Engineer: The target is a saposin B-type domain-containing protein from Chitinophaga, possibly just one domain of it: MEITFHILLHLKTMDGHENFGKFCMGHDREAAESIFHQLKGNSNVTDQCGLCLEFIEMHDNLPYNIRLMSCTLDQLAENVKIITKETFKRFAV

The starting binder is a nanobody: DVQLQESGGGLVQAGGSLRLSCAASGSISPNAQRGWWRQAPGKEREFVARIVAQVLTTLADSVKGRFTISIDSAENTLALQMNRLKPEDTAVYYCFANDGKPYWGQGTQVTVSS

Predicted structure:
């Protein structure tokens, strides 16, 4: 069994939400959760949310744990920066 | 624990419509993921549609514009409206729920004849 963590970026469309980006966070639960915890947004997501981040724990190809966050466009920019910086730290600069 | 029961499967001609329903026999968190997966003979089970926390919906590319997923929260029932069905949609359709613990239905057969 392989456990992986992902952050998916969704944009509201006429048919629901469209995934437009995905960050592969690796296999380390603590590291992946730490990064998601730093992100800016609102955990009270409604169906009117234009931008939505989805933190997902996958076991093989099945989702087990999912958390949602809505954010503004400015917050999305900051969140991408946070994800990138934290990932770069783990590869040793 | 939660038991999921699908209904609404059957035989339909290409171009037709079917509506699948999935009733839950227990309490599922309002923040859960619910959805539909399908498996054709000799193929791996594949994603069809999902709704997360009753607000985020996504569909597989192969069914966009033809299928619609919805939840009736008063009835605790997940539905899949399938329009413009194609022979390629023939499969066993499984209802799925996950609120930190996965639940699967037994599946319902959908057969689309040309």
């Amino acid at each position: 069994m392989e456990i992986t963590f992902h952050i998916l970026l969704h944009l509201k469309t006429m048919d629901g939400h469209e995934n437009f980006g995905k960050f592969c966070m690796g296999h380390d639960r603590e590291a992946a959760e730490s990064i998601f915890h730093q992100l800016k947004g609102n955990s009270n997501v409604t169906d009117q949310c234009g931008l939505c981040l989805e933190f997902i724990e996958m076991h093989d190809n099945l989702p087990y744990n999912i958390r949602l966050m809505s954010c503004t466009l400015d917050q999305l920019a900051e969140n991408v920066k946070i994800i990138t910086k934290e990932t770069f730290k783990r590869f040793a600069v | 624990d939660v038991q999921l029961q699908e209904s609404g499967g059957g035989l339909v001609q290409a171009g037709g419509s079917l509506r699948l329903s999935c009733a839950a026999s227990g309490s599922i968190s309002p923040n859960a993921q619910r959805g539909w997966w399908r498996q054709a003979p000799g193929k791996e089970r594949e994603f069809v549609a999902r709704i997360v926390a009753q607000v985020l919906t996504t569909l597989a590319d192969s069914v966009k514009g033809r299928f619609t997923i919805s939840i009736d929260s008063a009835e605790n029932t997940l539905a899949l409206q399938m329009n413009r069905l194609k022979p390629e949609d023939t499969a066993v359709y499984y209802c799925f729920a996950n609120d930190g613990k996965p639940y699967w239905g037994q599946g319902t057969q959908v057969t689309v004849s040309s």

Where does it sit?

Analyst: Every structure and binding effect here is computed, not measured. Numbering runs sequentially along each chain, without an antibody scheme. The nanobody's CDR2 meets target strand residues H10, H17, E54 and L68 and the loop at V45 to D47. CDR1, CDR3 and the framework cover target L62 to I66.

Engineer: What happens with V55→G and T58→Q in CDR2, plus P102→G in CDR3?

Analyst: This mutant is predicted to weaken binding. Binder V55 rests against target V45, T46 and D47, T58 against target H17, and P102 against target Y64. The replacements only graze those surfaces, so lost packing is a plausible cost.

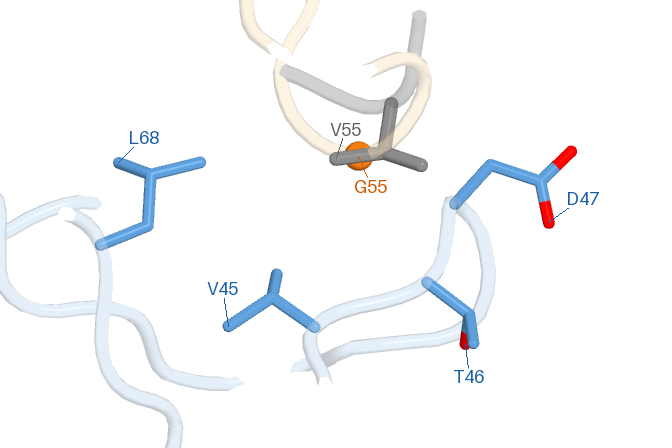
V55→G beside target V45, T46 and D47, with the old side chain gray, the new one orange and target residues blue, as in all close-ups. Here and below, any dashes link polar atoms that lie close in one sampled model; the text goes by what most predictions agree on, which may be fewer bonds.

Engineer: And R50→E in CDR2 with P102→R?

Analyst: The pair is predicted to diminish binding. Binder R50 forms a salt bridge with target E54, which glutamate, being negative itself, cannot do. Binder R102 also gives up the packing on target Y64, so either loss could matter.

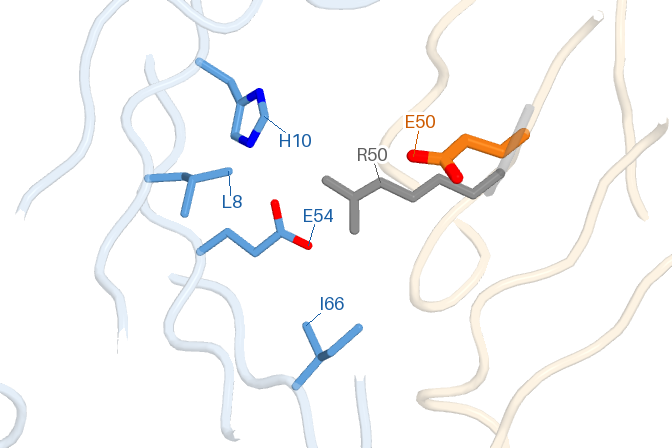
R50→E near target H10, E54 and I66.

Engineer: What about R50→I with N98→W in CDR3?

Analyst: That is predicted to weaken binding greatly, and no reliable pose emerges. Isoleucine has no charge to offer target E54. Binder N98 hydrogen-bonds to the backbone of target P63 and leans on Y64, where a bulky tryptophan may not fit.

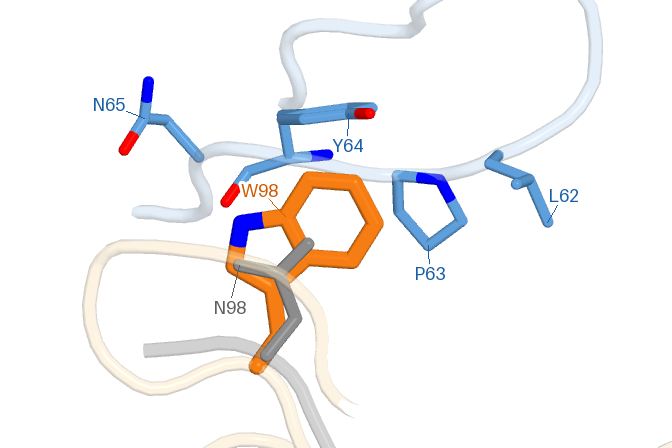
N98→W laid onto the earlier design's pose, by target P63, Y64 and N65.

Engineer: Suppose CDR2 takes R50→K, V52→M and T57→N, and CDR3 takes G100→L?

Analyst: This mutant is predicted to bind more weakly. Binder K50 keeps the salt bridge, N57 keeps the backbone bond to target H17, and L100 makes no lasting contact. Binder M52 trades target I66 for E54, while L56 slips off target H10 and L68 toward C52. That rearrangement may be the cost.

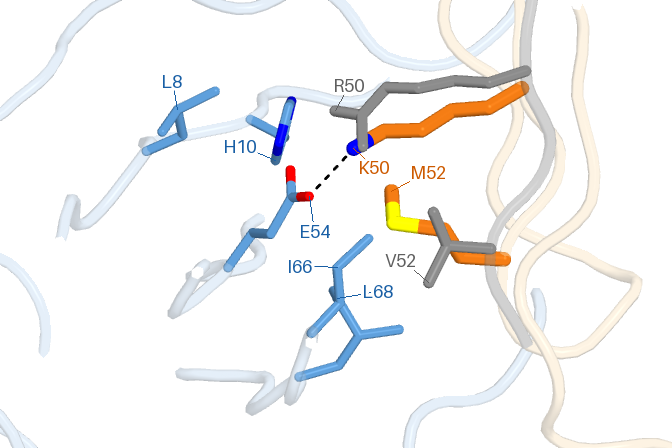
V52→M and R50→K among target H10, E54, I66 and L68.

Engineer: How about P30→S in CDR1 and A53→R in CDR2?

Analyst: They are predicted to leave binding about the same. Binder position 30 stays clear of the target. R53 reaches target L68, which alanine only brushes, but with no evident benefit. The starting design remains the running best.

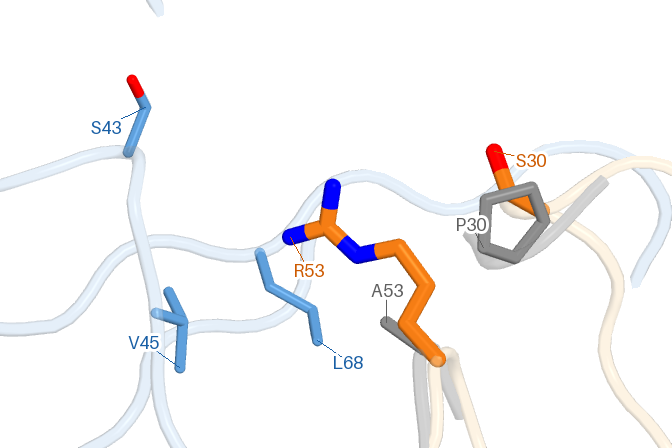
A53→R and P30→S with target S43, V45 and L68.

Engineer: What do V52→L in CDR2 and F96→Y and G100→Q in CDR3 do?

Analyst: Together they are predicted to diminish binding sharply, leaving the pose uncertain. Binder V52 sits against target I66 and L68, F96 against target P63, and G100 just skims target Y64 and N65. Each replacement is larger, so crowding is possible, though no contacts confirm it.

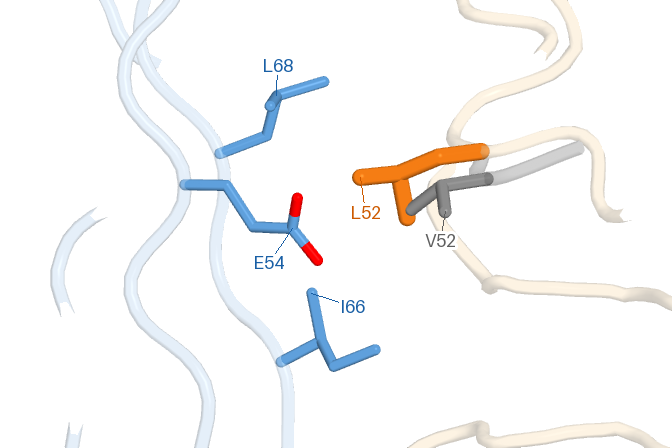
V52→L next to target E54, I66 and L68.

Engineer: And Q33→N in CDR1, with L56→E in CDR2 and F96→Q?

Analyst: That combination is predicted to weaken binding severely, again without a trustworthy pose. Binder L56 nestles among target H10, H17 and L68, where burying a charge would probably be costly. The other replacements shorten the side chain meeting target P63 and I66 and remove the ring against P63.

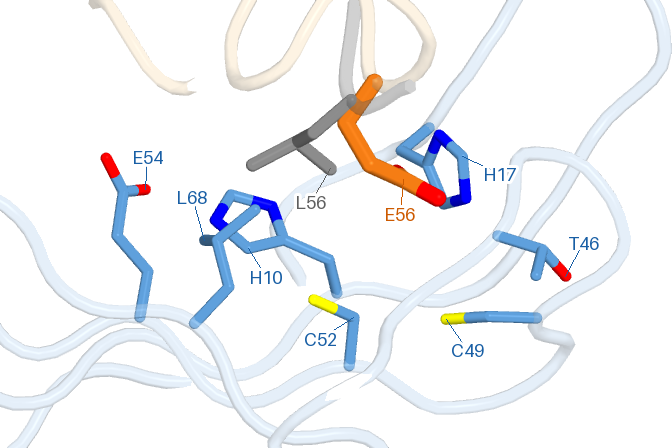
L56→E laid onto the earlier design's pose, among target H10, H17, E54 and L68.

Engineer: What if Q33→P comes with Q54→E, L56→F and T58→Q in CDR2?

Analyst: This mutant is predicted to strengthen binding, and it becomes the running best. Binder P33 retains the contacts with target P63 and I66. F56 meets the same target H10, H17 and L68 as leucine, and its broad ring may fill that space better. Binder E54 has no stable contact and Q58 only light ones. No replacement can be credited alone.

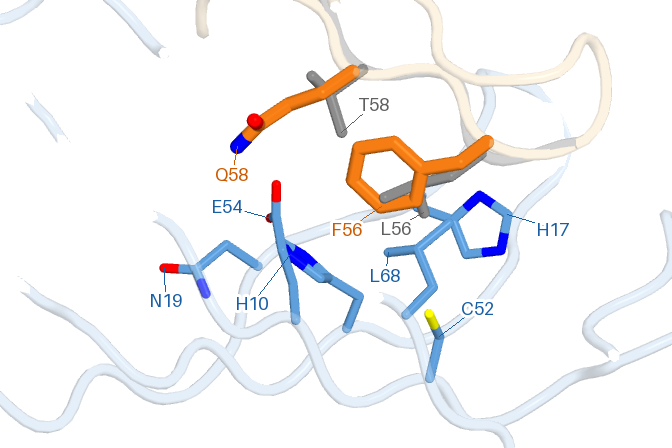
L56→F and T58→Q facing target H10, H17, N19 and L68.

Engineer: On that background, what about R50→K with K101→S in CDR3?

Analyst: The pair is predicted to boost binding greatly, and both are carried forward. Lysine preserves the salt bridge to target E54, while binder position 101 stays off the target. Binder T57 gains another hydrogen bond to target H17, N98 settles against target N65, and framework R45 takes over target L62 from W37 and W104. The binder may simply seat better, but lysine also appears in an earlier, weaker mutant, so it guarantees nothing.

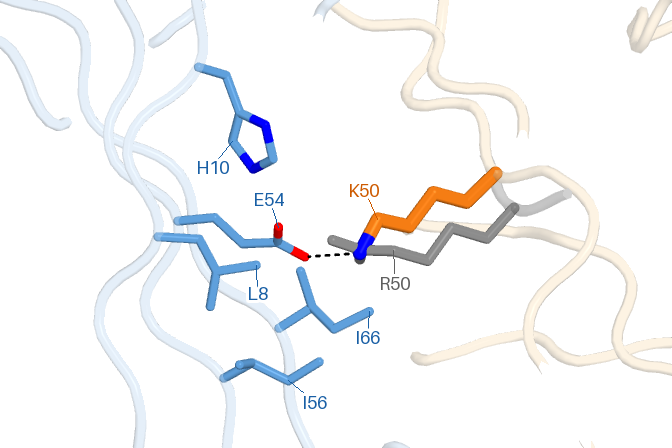
R50→K with target H10, E54 and I66.

Engineer: How do T57→I and Q58→Y fare in CDR2?

Analyst: They are predicted to diminish binding substantially. Binder Y58 presses on target H10 and N19, which glutamine only grazes. However, I57 keeps the backbone pairing with target H17 without the additional hydrogen bond, and binder N98 loses its hold on target N65 and I66. The new packing apparently does not compensate.

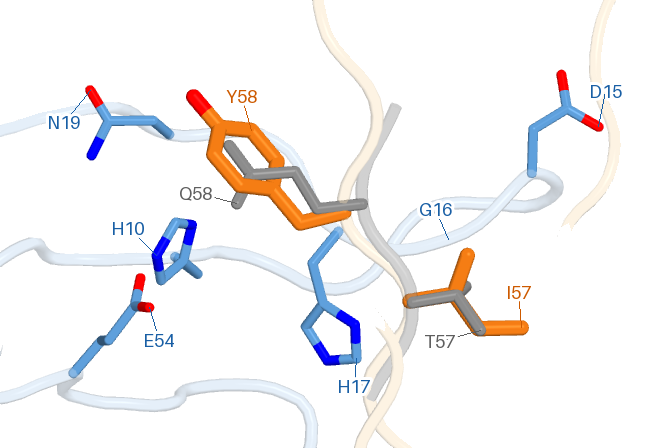
Q58→Y and T57→I along target H10, G16, H17 and N19.

Engineer: What about F56→I, Q58→D and L59→S in CDR2, together with F96→L?

Analyst: This mutant is predicted to bind far more weakly. Binder I56 and L96 keep the rings' partners, D58 remains peripheral, and S59 loses a faint touch on target D15. Yet the pose shifts, and the backbone pairing of binder T57 with target H17 disappears. The aromatic rings may help hold that alignment.

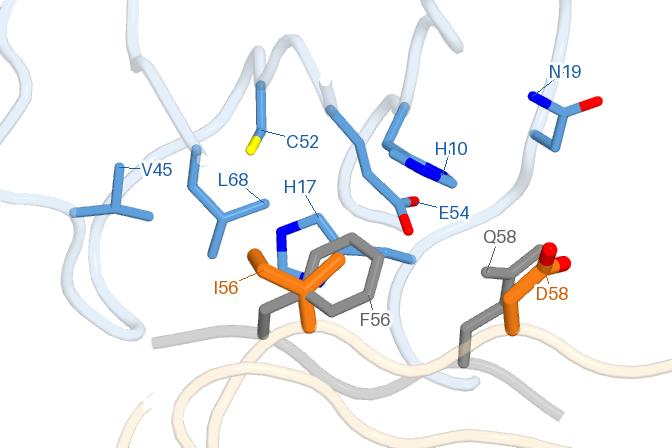
F56→I and Q58→D near target H10, H17, C52 and L68.

Engineer: And P33→L in CDR1 with F96→L?

Analyst: Those are predicted to weaken binding markedly. Binder L33 adds target P63 to its contact with I66, but L96 no longer reaches P63. Binder R45 also leaves target L62, and N98 leaves target N65, suggesting that this side of the interface loosens.

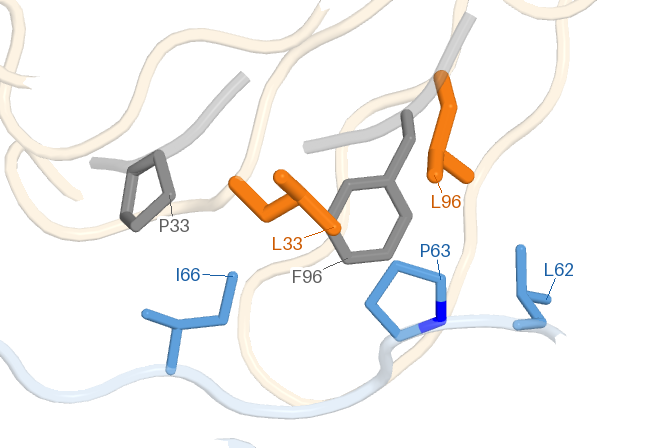
P33→L and F96→L opposite target L62, P63 and I66.

Engineer: What comes of K50→S and L59→I in CDR2?

Analyst: The mutant is predicted to bind much more weakly, with no dependable pose. Serine is too short and lacks the charge to replace lysine's salt bridge to target E54. That seems the likelier cause, since binder L59 hardly meets target D15.

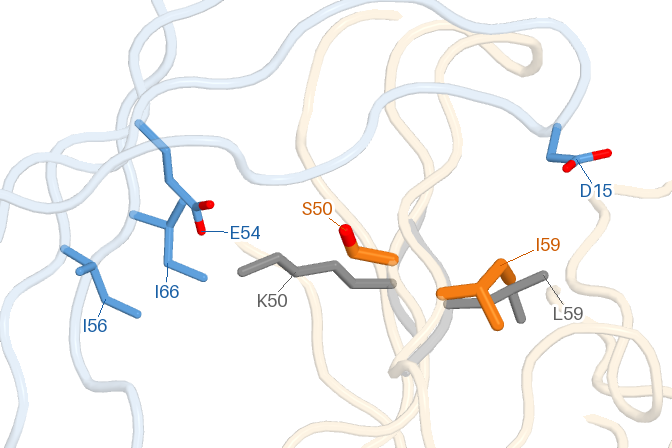
K50→S and L59→I with target D15, E54 and I66.

Engineer: How about V55→H and F56→I in CDR2, plus N98→I?

Analyst: This set is predicted to diminish binding heavily. Binder V55 lies along target V45 to Q48 and bonds to the backbone of C49, whereas histidine retains only D47. Binder I56 loses target H10, C52 and L68. I98 covers target P63 to I66, but its nonpolar side chain cannot reproduce asparagine's hydrogen bonds to that backbone.

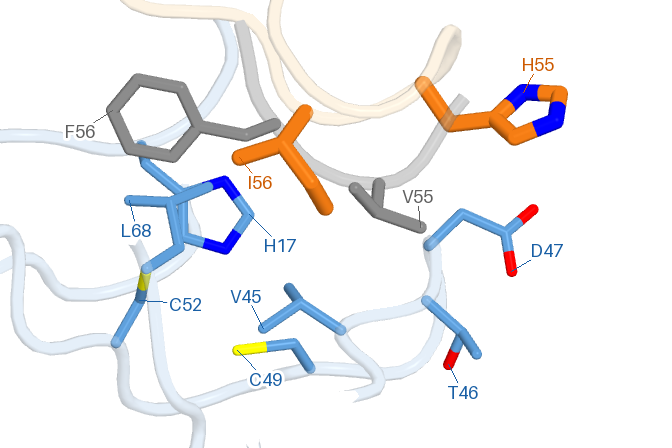
F56→I and V55→H by target H17, V45, D47, C49 and L68.

Engineer: What happens with A32→Q in CDR1, alongside V55→G and T57→H?

Analyst: The mutant is predicted to bind more tightly, making it the running best. Binder G55 exchanges side-chain packing for backbone bonding to target T46 as well as C49. H57 keeps the bonds to target H17 and adds contact with G16. Binder Q32 makes no lasting contact, but neighboring N31 now engages target S43 to V45. Glycine may let the loops approach more closely, though its presence in an earlier, weaker mutant suggests that context matters.

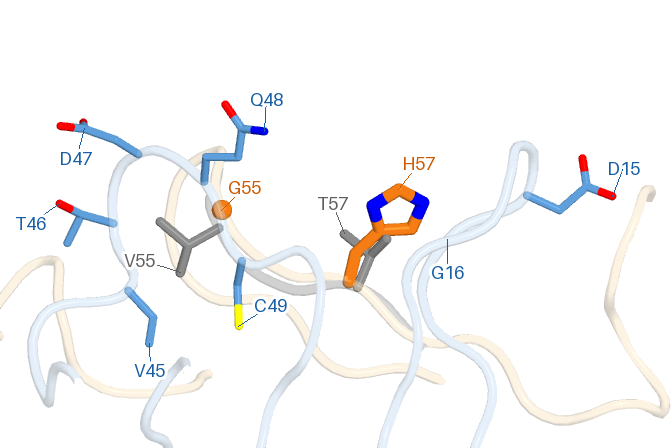
V55→G and T57→H beside target G16, T46, D47 and C49.

Engineer: And F56→N with P102→F?

Analyst: They are predicted to weaken binding drastically, and no convincing pose forms. Small, polar asparagine would probably underfill the space among target H10, H17, C52 and L68. Phenylalanine also puts more bulk where binder P102 meets target Y64, so the causes cannot be separated.

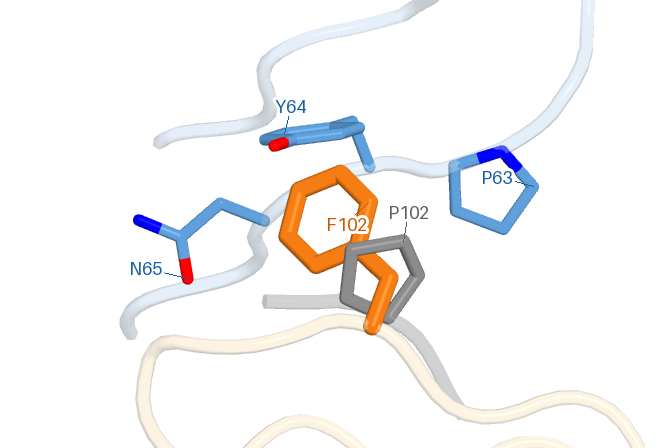
P102→F laid onto the earlier design's pose, near target P63, Y64 and N65.

Engineer: What about P33→I, A53→G, F96→Y and P102→R, across all three CDRs?

Analyst: This mutant is predicted to diminish binding. Binder I33 adds contact with target L68, and R102 hydrogen-bonds to target Y64. However, binder G53 largely releases target T46, Y96 loses target I66, and N98 lets go of target N65 and I66. Those losses appear to outweigh the gains.

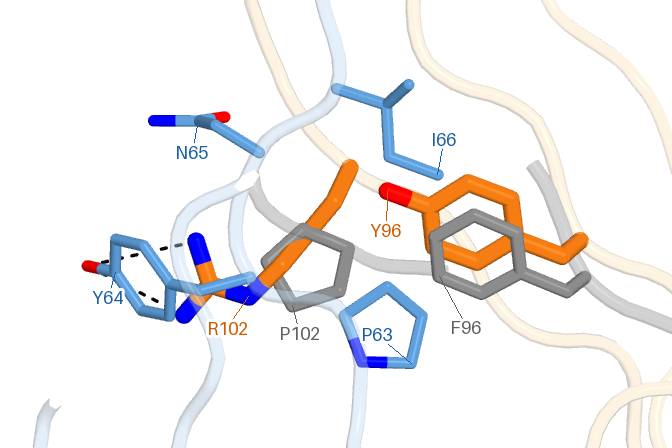
F96→Y and P102→R against target P63, Y64, N65 and I66.

Engineer: Which design is best overall?

Analyst: It carries A32→Q, Q33→P, R50→K, Q54→E, V55→G, L56→F, T57→H, T58→Q and K101→S. Its modelled interface is confident, and it is predicted to bind far more tightly than the start.

Its sequence is: DVQLQESGGGLVQAGGSLRLSCAASGSISPNQPRGWWRQAPGKEREFVAKIVAEGFHQLADSVKGRFTISIDSAENTLALQMNRLKPEDTAVYYCFANDGSPYWGQGTQVTVSS

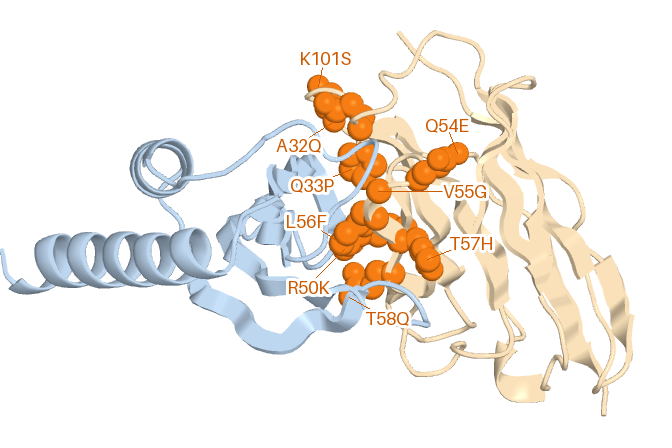
The whole final complex, with the target pale blue, the binder pale orange and side chains that differ from the start as orange spheres.

Engineer: So what does this target want from a binder?

Analyst: The predictions favor a positive side chain at binder position 50, here lysine, facing target E54, and phenylalanine at 56 among target H10, H17, C52 and L68. They favor backbone pairing from binder H57 to target H17 and, in this setting, from G55 to target T46 and C49, with binder N31 bonding to the same loop. Along target P63 to I66, they favor compact prolines at binder 33 and 102, phenylalanine at 96 and a hydrogen-bonding asparagine at 98.

Because the replacements come in groups, individual preferences remain inferences. The predictions argue against neutral or acidic residues at binder 50, smaller or polar ones at 56, larger ones at 52, replacing F96, and nonpolar bulk at 98, especially where extra packing comes at the expense of hydrogen bonds.